Nanobody designs against a Pseudomonas ketopantoate reductase C-terminal domain-containing protein

The target is a ketopantoate reductase C-terminal domain-containing protein from Pseudomonas, possibly a single domain of it: MTQDIAGSQRHPPSNFAKTPIDEMGLPPHLLNELQVQLDKIHTDATHEMLVHDLIYAKGLLRGLEVGKVLPTSQCLNLLELIENAYVNRDAQLRHGTV

The starting nanobody, numbered sequentially rather than by an antibody scheme, is: QVQLVESGGGLVQAGGSLRLSCAASGFTGSIDGEHWYRQAPGKEREWVAAIFAETSSTHYADSVKGRFTISRDNAKNTVYLQMNSLKPEDTAVYYCNVGILRSGGTLDEYWGQGTQVTVSA

Backbone model:
Amino acid sequence: MTQDIAGSQRHPPSNFAKTPIDEMGLPPHLLNELQVQLDKIHTDATHEMLVHDLIYAKGLLRGLEVGKVLPTSQCLNLLELIENAYVNRDAQLRHGTV
Amino acid sequence: QVQLVESGGGLVQAGGSLRLSCAASGFTGSIDGEHWYRQAPGKEREWVAAIFAETSSTHYADSVKGRFTISRDNAKNTVYLQMNSLKPEDTAVYYCNVGILRSGGTLDEYWGQGTQVTVSA
């Protein structure tokens, strides 16, 4: 009834989040780190915390792309997952600051 | 100075359509995400839709999915909200919010002045 902390429970990801993160074939250490970042976003208590965690996750993905650790297409797919988690959590917090 | 100019609001009958625009100018850095929020009288502001520049991904609140479409014109730095099948409960002041990623890694958010949308029964 109440929604799960994992996000995305009752509405599917809107833009073809085609592959669950644990099925994307990521090296285990990257999968673990990215899952930690998603968990932070799903549980942030304030908009300020959420913005900080979004920027951190974007920086991490940018580094993986620039360092050629992951292909650009995979980094974009991961970034879209992060963006989806961000907007869903922000909507749950119901805060738009002015 | 960053300026956001919203337009396109008005009065429309239920079932009708409106298109909102928000043009951003006067900024340094890059646009990260653009959002629409709305606030009905006596209610808290609520998020409506988002588009992110890097991925071109779009996201919607459940209450507007299938009826509203967010898009942008990169050449004009303008984000649009196409609102179809409008209902009286969509009546609100609509605000654009633009996140600008600065050198140094901070995300600065800017709000427009708001544009009124009124949907009559």

All structures and outcomes here come from computational predictions of the interface, not from measurements.

1. What does G105W, in CDR3, do to the starting nanobody? Predicted binding is improved. The glycine only grazes the target's I55, whereas tryptophan lies against target residues I55, K58, G59 and R62. Its broad ring probably covers helix surface that glycine leaves bare, including the nonpolar stems of lysine and arginine. This becomes the best design so far, and W105 is carried forward.

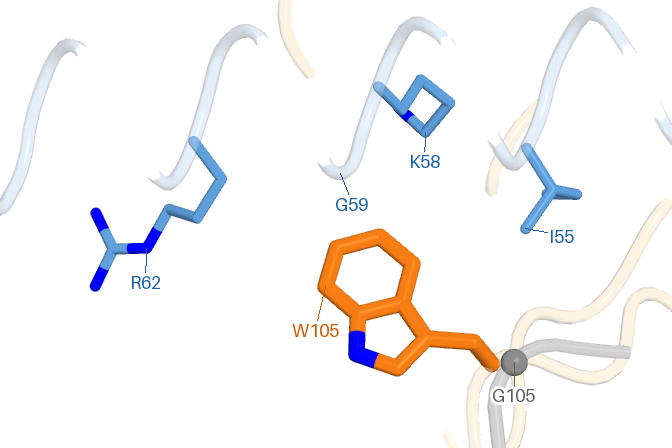
G105W with target residues I55, K58, G59 and R62, showing the old side chain in gray, the new one in orange and the target's residues in blue. Throughout, dashed lines are the polar contacts of just the one model drawn; only those that persist from model to model count as bonds in the text.

2. How does the best design so far respond to F52L, in CDR2? The swap is predicted to be strongly deleterious. The nanobody's F52 rests against the target's E83, Y86 and V87, and with leucine the complex cannot be modelled with confidence. Leucine is also hydrophobic, so the size and flat face of the ring may be what matters. F52 stays.

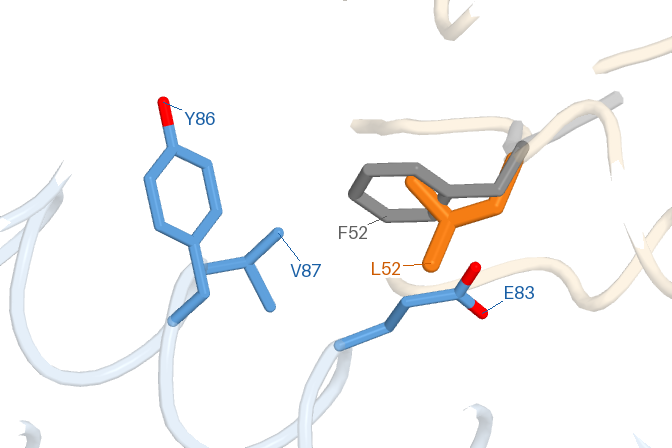
F52L laid onto the earlier design's pose, with target residues E83, Y86 and V87.

3. What about F52S at the same position? This is expected to be a much weaker binder, and no reliable placement on the target emerges. Serine is small and polar, and presumably cannot cover the target's Y86 and V87 as phenylalanine does. Both replacements point to a need for the ring, which is kept.

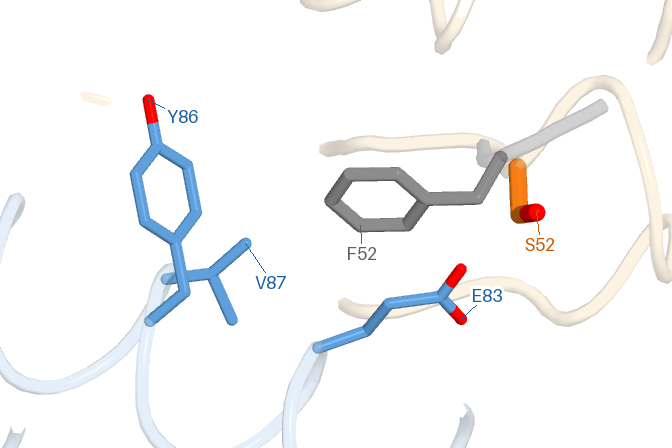
F52S superimposed on the earlier pose, beside the target's E83, Y86 and V87.

4. What follows from L107H, in CDR3? Predicted binding is greatly reduced. Histidine touches the target's V51 and I55, just as leucine does. Elsewhere, the nanobody's W105 loses contact with the target's K58, while the nanobody's D32 settles against that lysine. The contacts alone do not explain so large a loss, though a polar ring may suit this aliphatic patch poorly. L107 is retained.

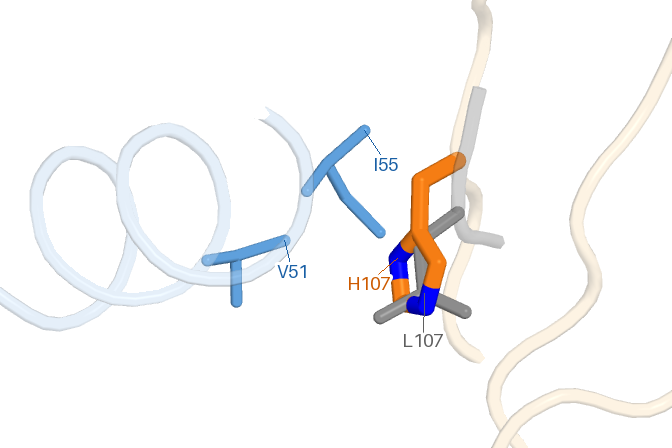
L107H next to target residues V51 and I55.

5. How does a design with D32G, in CDR1, fare? The swap is computed to be highly unfavorable. The nanobody's D32 forms a salt bridge with the target's K58, and with glycine the binding arrangement becomes uncertain. Losing the charge pair is a likely cause, although glycine could also loosen the loop. D32 remains.

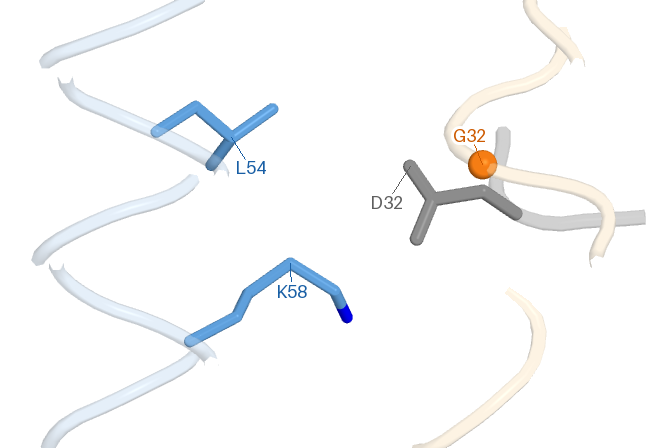
D32G laid onto the earlier pose, with the target's L54 and K58.

6. What happens when G33F and E34M are made together in CDR1? The pair is predicted to be strongly deleterious. Neither original residue has a steady contact with the target, and the variant yields no dependable complex, so the contacts offer no explanation. The new side chains might crowd the interface or reshape the loop, but the effect cannot be assigned to either swap. Neither is kept.

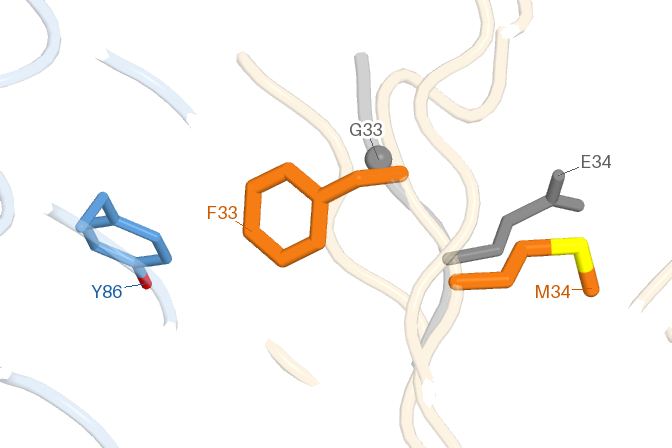
G33F and E34M, shown with target residue Y86.

7. What is the effect of T55R, in CDR2? Predicted binding is sharply reduced. Threonine sits against the target's L79 and E83 and hydrogen-bonds to E83, while arginine trades these contacts for one with the target's L76. The nanobody's E54 also loses the target's K58 and L79, and its W105 loses K58. The nanobody's H59 gains contacts with the target's E80 and E83, but its E109 comes near the like-charged target residue D90. The long side chain seems to shift the wider interface, and the swap is dropped.

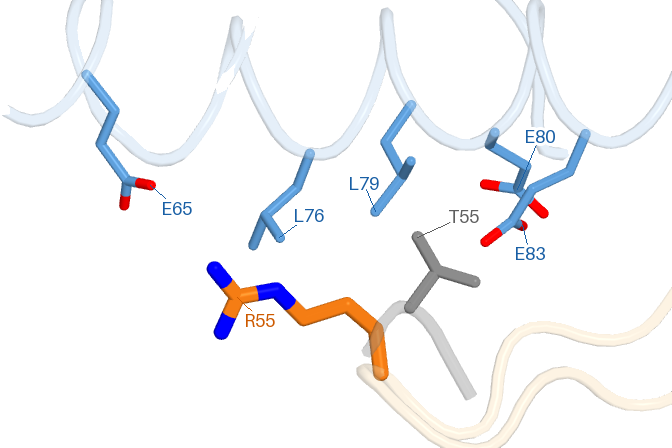
T55R among target residues E65, L76, L79, E80 and E83.

8. How does A50Y, in CDR2, compare with the best design so far? It is expected to be a far weaker binder. Alanine just brushes the target's V87, and the tyrosine variant cannot be placed with confidence. The nanobody's W47, F52 and H59 already surround that valine, so there may be no room for another ring. A50 stays.

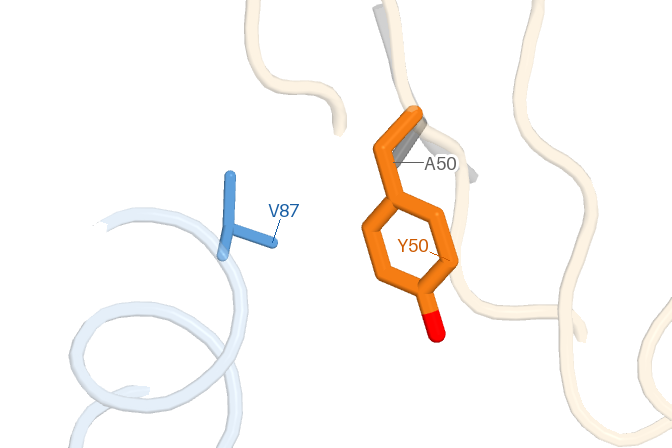
A50Y beside the target's V87.

9. What does T55I do in CDR2? The swap is computed to be very unfavorable, and the modelled complex is unreliable. Isoleucine is branched like threonine, but it is larger and lacks the hydroxyl that bonds to the target's E83. Together with the arginine result, this suggests that the position needs a compact hydrogen-bond donor. The swap is not adopted.

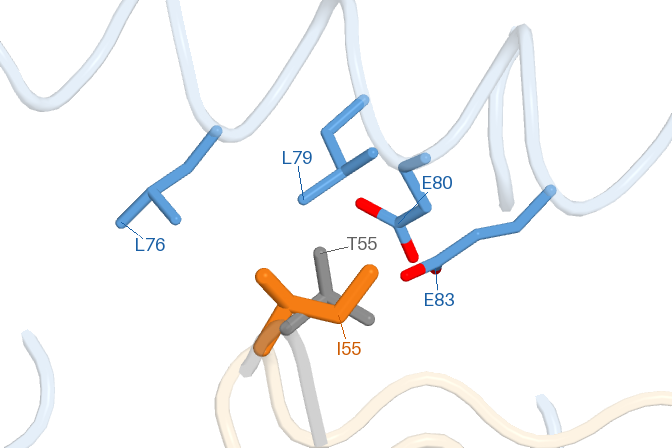
T55I superimposed on the earlier pose, with target residues L76, L79, E80 and E83.

10. What comes of W105M, in CDR3? Predicted binding is essentially unchanged. Methionine keeps the contact with the target's I55 but gives up those that tryptophan makes with the target's K58, G59 and R62. Since both residues outdo glycine, much of the benefit probably comes from covering I55 with a sizeable hydrophobic group. With nothing gained, the best design so far keeps W105.

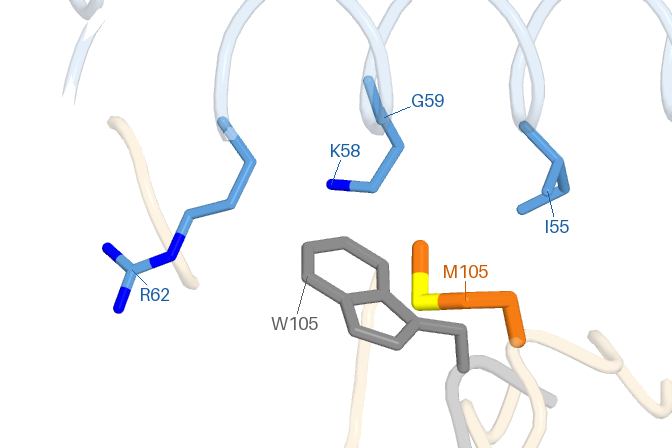
W105M with the target's I55, K58, G59 and R62.

11. How does E54G, in CDR2, turn out? The swap is predicted to be deleterious. Glutamate forms a salt bridge with the target's K58 and leans on the target's L79, whereas glycine makes only a faint contact with the target's L76. The cost could come from the missing charge pair, the missing nonpolar contact or a more flexible loop. Glycine is not carried forward.

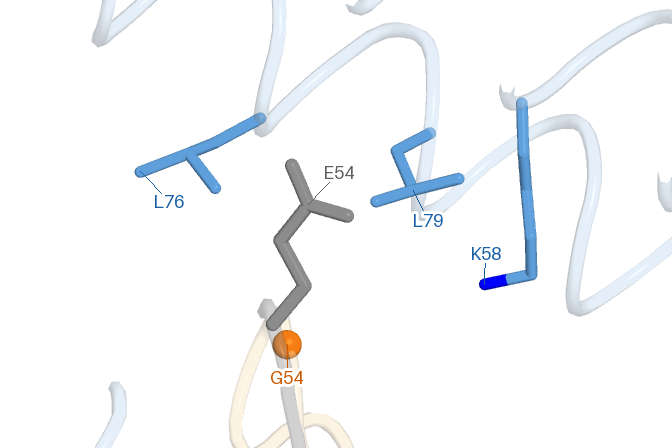
E54G near target residues K58, L76 and L79.

12. What about E54R in CDR2 together with S103P in CDR3? This design is expected to be a stronger binder. Arginine gives up the salt bridge to the target's K58 and forms one with the target's E65. It also lies along the target's L76 and L79, though it comes close to the like-charged target residue R62. Position 54 thus appears to accept either charge on a side chain that reaches a partner and covers L79. The nanobody's residue 103 has no steady target contact as serine or proline, but proline may stiffen the loop, so neither swap can take the credit alone. Both enter the best design so far.

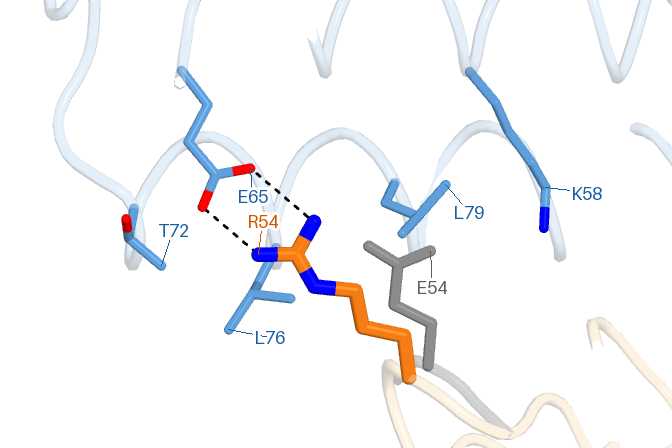
E54R with target residues K58, E65, T72, L76 and L79.

13. What does T55S, in CDR2, do to this design? The swap is computed to be favorable. Serine preserves the hydrogen bond to the target's E83 while shedding threonine's close packing against the target's L79 and E83. That fits the results with arginine and isoleucine: the hydroxyl seems valuable and extra bulk does not. Removing the methyl group may ease a tight fit. S55 joins the best design so far.

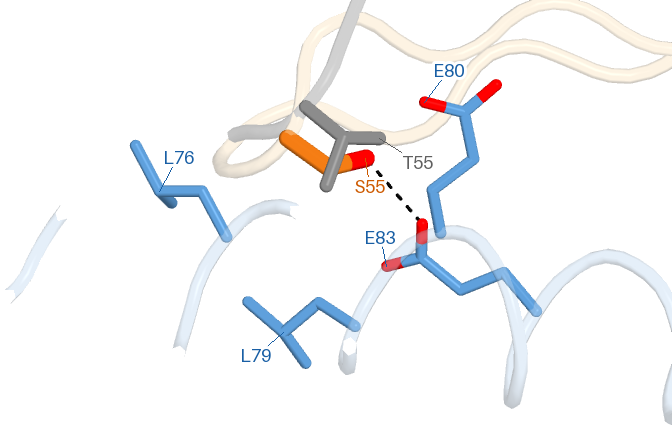
T55S beside the target's L76, L79, E80 and E83.

14. How does the nanobody respond to H59L, in CDR2? Predicted binding is greatly reduced. Histidine hydrogen-bonds to the target's N84 and rests on both N84 and the neighboring target residue V87. With leucine, no trustworthy arrangement is found. Leucine could in principle cover the valine but cannot supply the hydrogen bond, which suggests that this partly polar site needs both. H59 is kept.

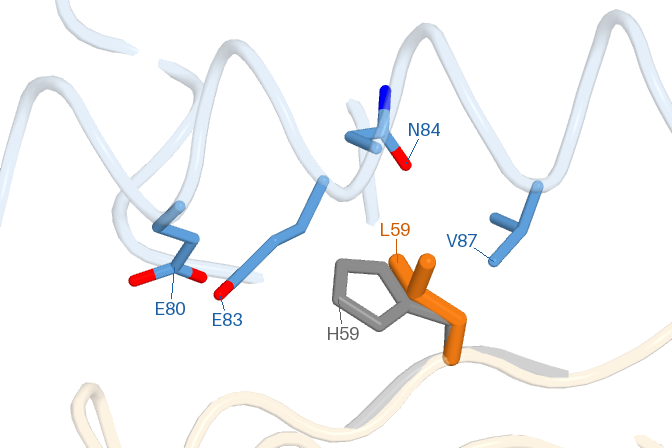
H59L laid onto the earlier pose, with target residues E80, E83, N84 and V87.

15. What is the result of L107W, in CDR3? The swap is predicted to be strongly deleterious. Tryptophan still touches the target's V51 and I55, and, as with L107H, the nanobody's W105 loses contact with the target's K58. That loss is an incomplete explanation, because W105M gives up the same contact at no clear cost. Rigid rings, whether polar or largely hydrophobic, may simply fit here less well than leucine, which stays.

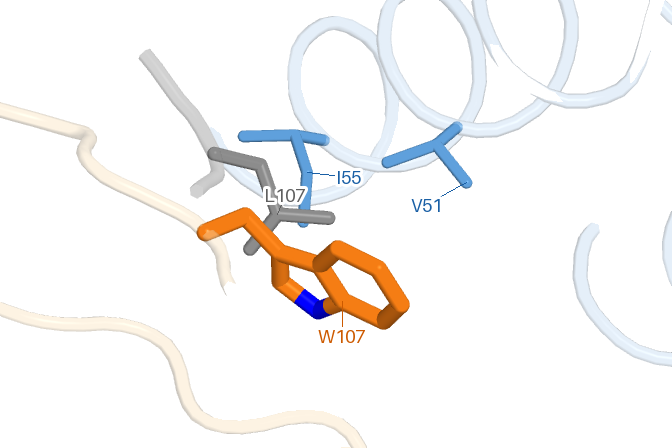
L107W against the target's V51 and I55.

16. How does S57E, in CDR2, fare? The design is expected to be a much weaker binder. Serine nestles against the target's E80 and hydrogen-bonds to the target's E83, while the glutamate variant has no well-defined position on the target. A longer, negative side chain would probably be repelled by both acids, and it cannot normally donate the hydrogen bond. S57 remains.

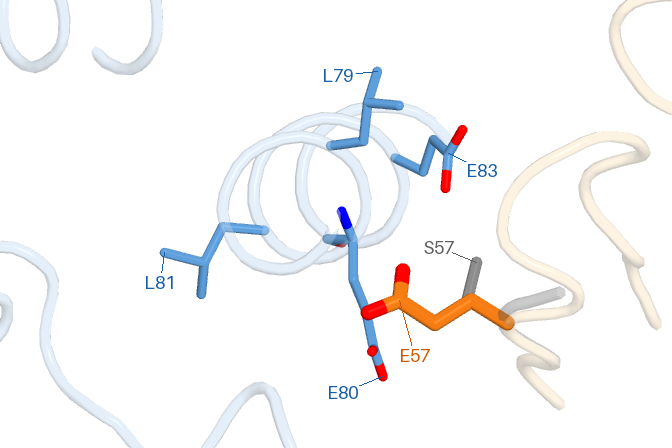
S57E superimposed on the earlier pose, with target residues L79, E80, L81 and E83.

17. What happens with R54K in CDR2 and L107S in CDR3 together? The combination is computed to be highly unfavorable, and the complex cannot be modelled reliably. Lysine keeps the positive charge but may not reproduce arginine's contacts with the target's E65, L76 and L79. Serine removes the hydrophobic side chain that covers the target's V51 and I55. The other results at position 107 make L107S a plausible cause, but this design cannot separate the swaps. Neither is kept.

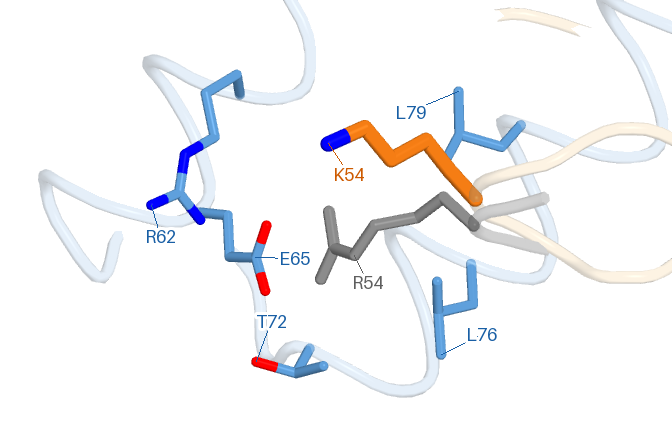
R54K laid onto the earlier pose, with target residues R62, E65, T72, L76 and L79.

The best design overall is design 13, which carries E54R, T55S, S103P and G105W. It has a confidently modelled interface and is expected to be a much stronger binder than the starting nanobody.

Its sequence is: QVQLVESGGGLVQAGGSLRLSCAASGFTGSIDGEHWYRQAPGKEREWVAAIFARSSSTHYADSVKGRFTISRDNAKNTVYLQMNSLKPEDTAVYYCNVGILRPGWTLDEYWGQGTQVTVSA

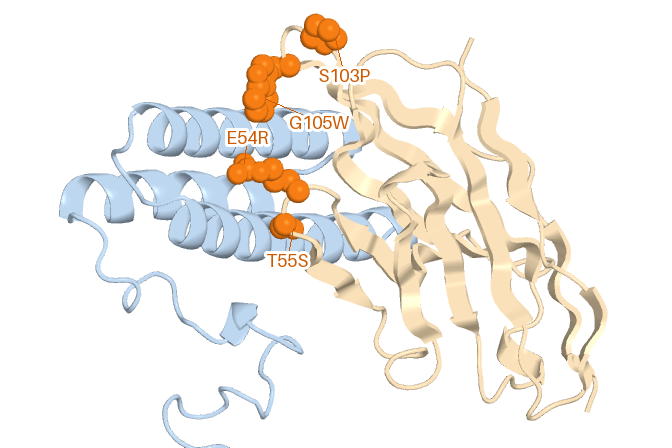
The whole final complex, with the target in pale blue, the nanobody in pale orange and the side chains that differ from the start as orange spheres.

Along the target's helical stretch from V51 to E65, the predictions favor hydrophobic cover with charged partners alongside. On the nanobody, this means leucine at 107 against the target's V51 and I55, tryptophan or methionine at 105 over I55, and aspartate at 32 for the target's K58. Position 54 favors a long, charged side chain that also covers the target's L79. The best design uses arginine paired with the target's E65, although its benefit is not separated from that of the nanobody's P103.

Along the target's stretch from E80 to V87, the predictions favor small hydroxyl side chains at nanobody positions 55 and 57 for the target's E83, phenylalanine at 52 against the target's Y86 and V87, and histidine at 59 for the target's N84. The nanobody's Y37, W47, E109 and W111 complete the modelled interface, but their importance is untested.

The predictions disfavor extra bulk at nanobody positions 50 and 55, rings at 107, leucine or serine at 52, leucine at 59, glycine at 32 or 54, and the combination of F33 with M34. They also weigh against a negative charge at 57, beside the target's glutamates.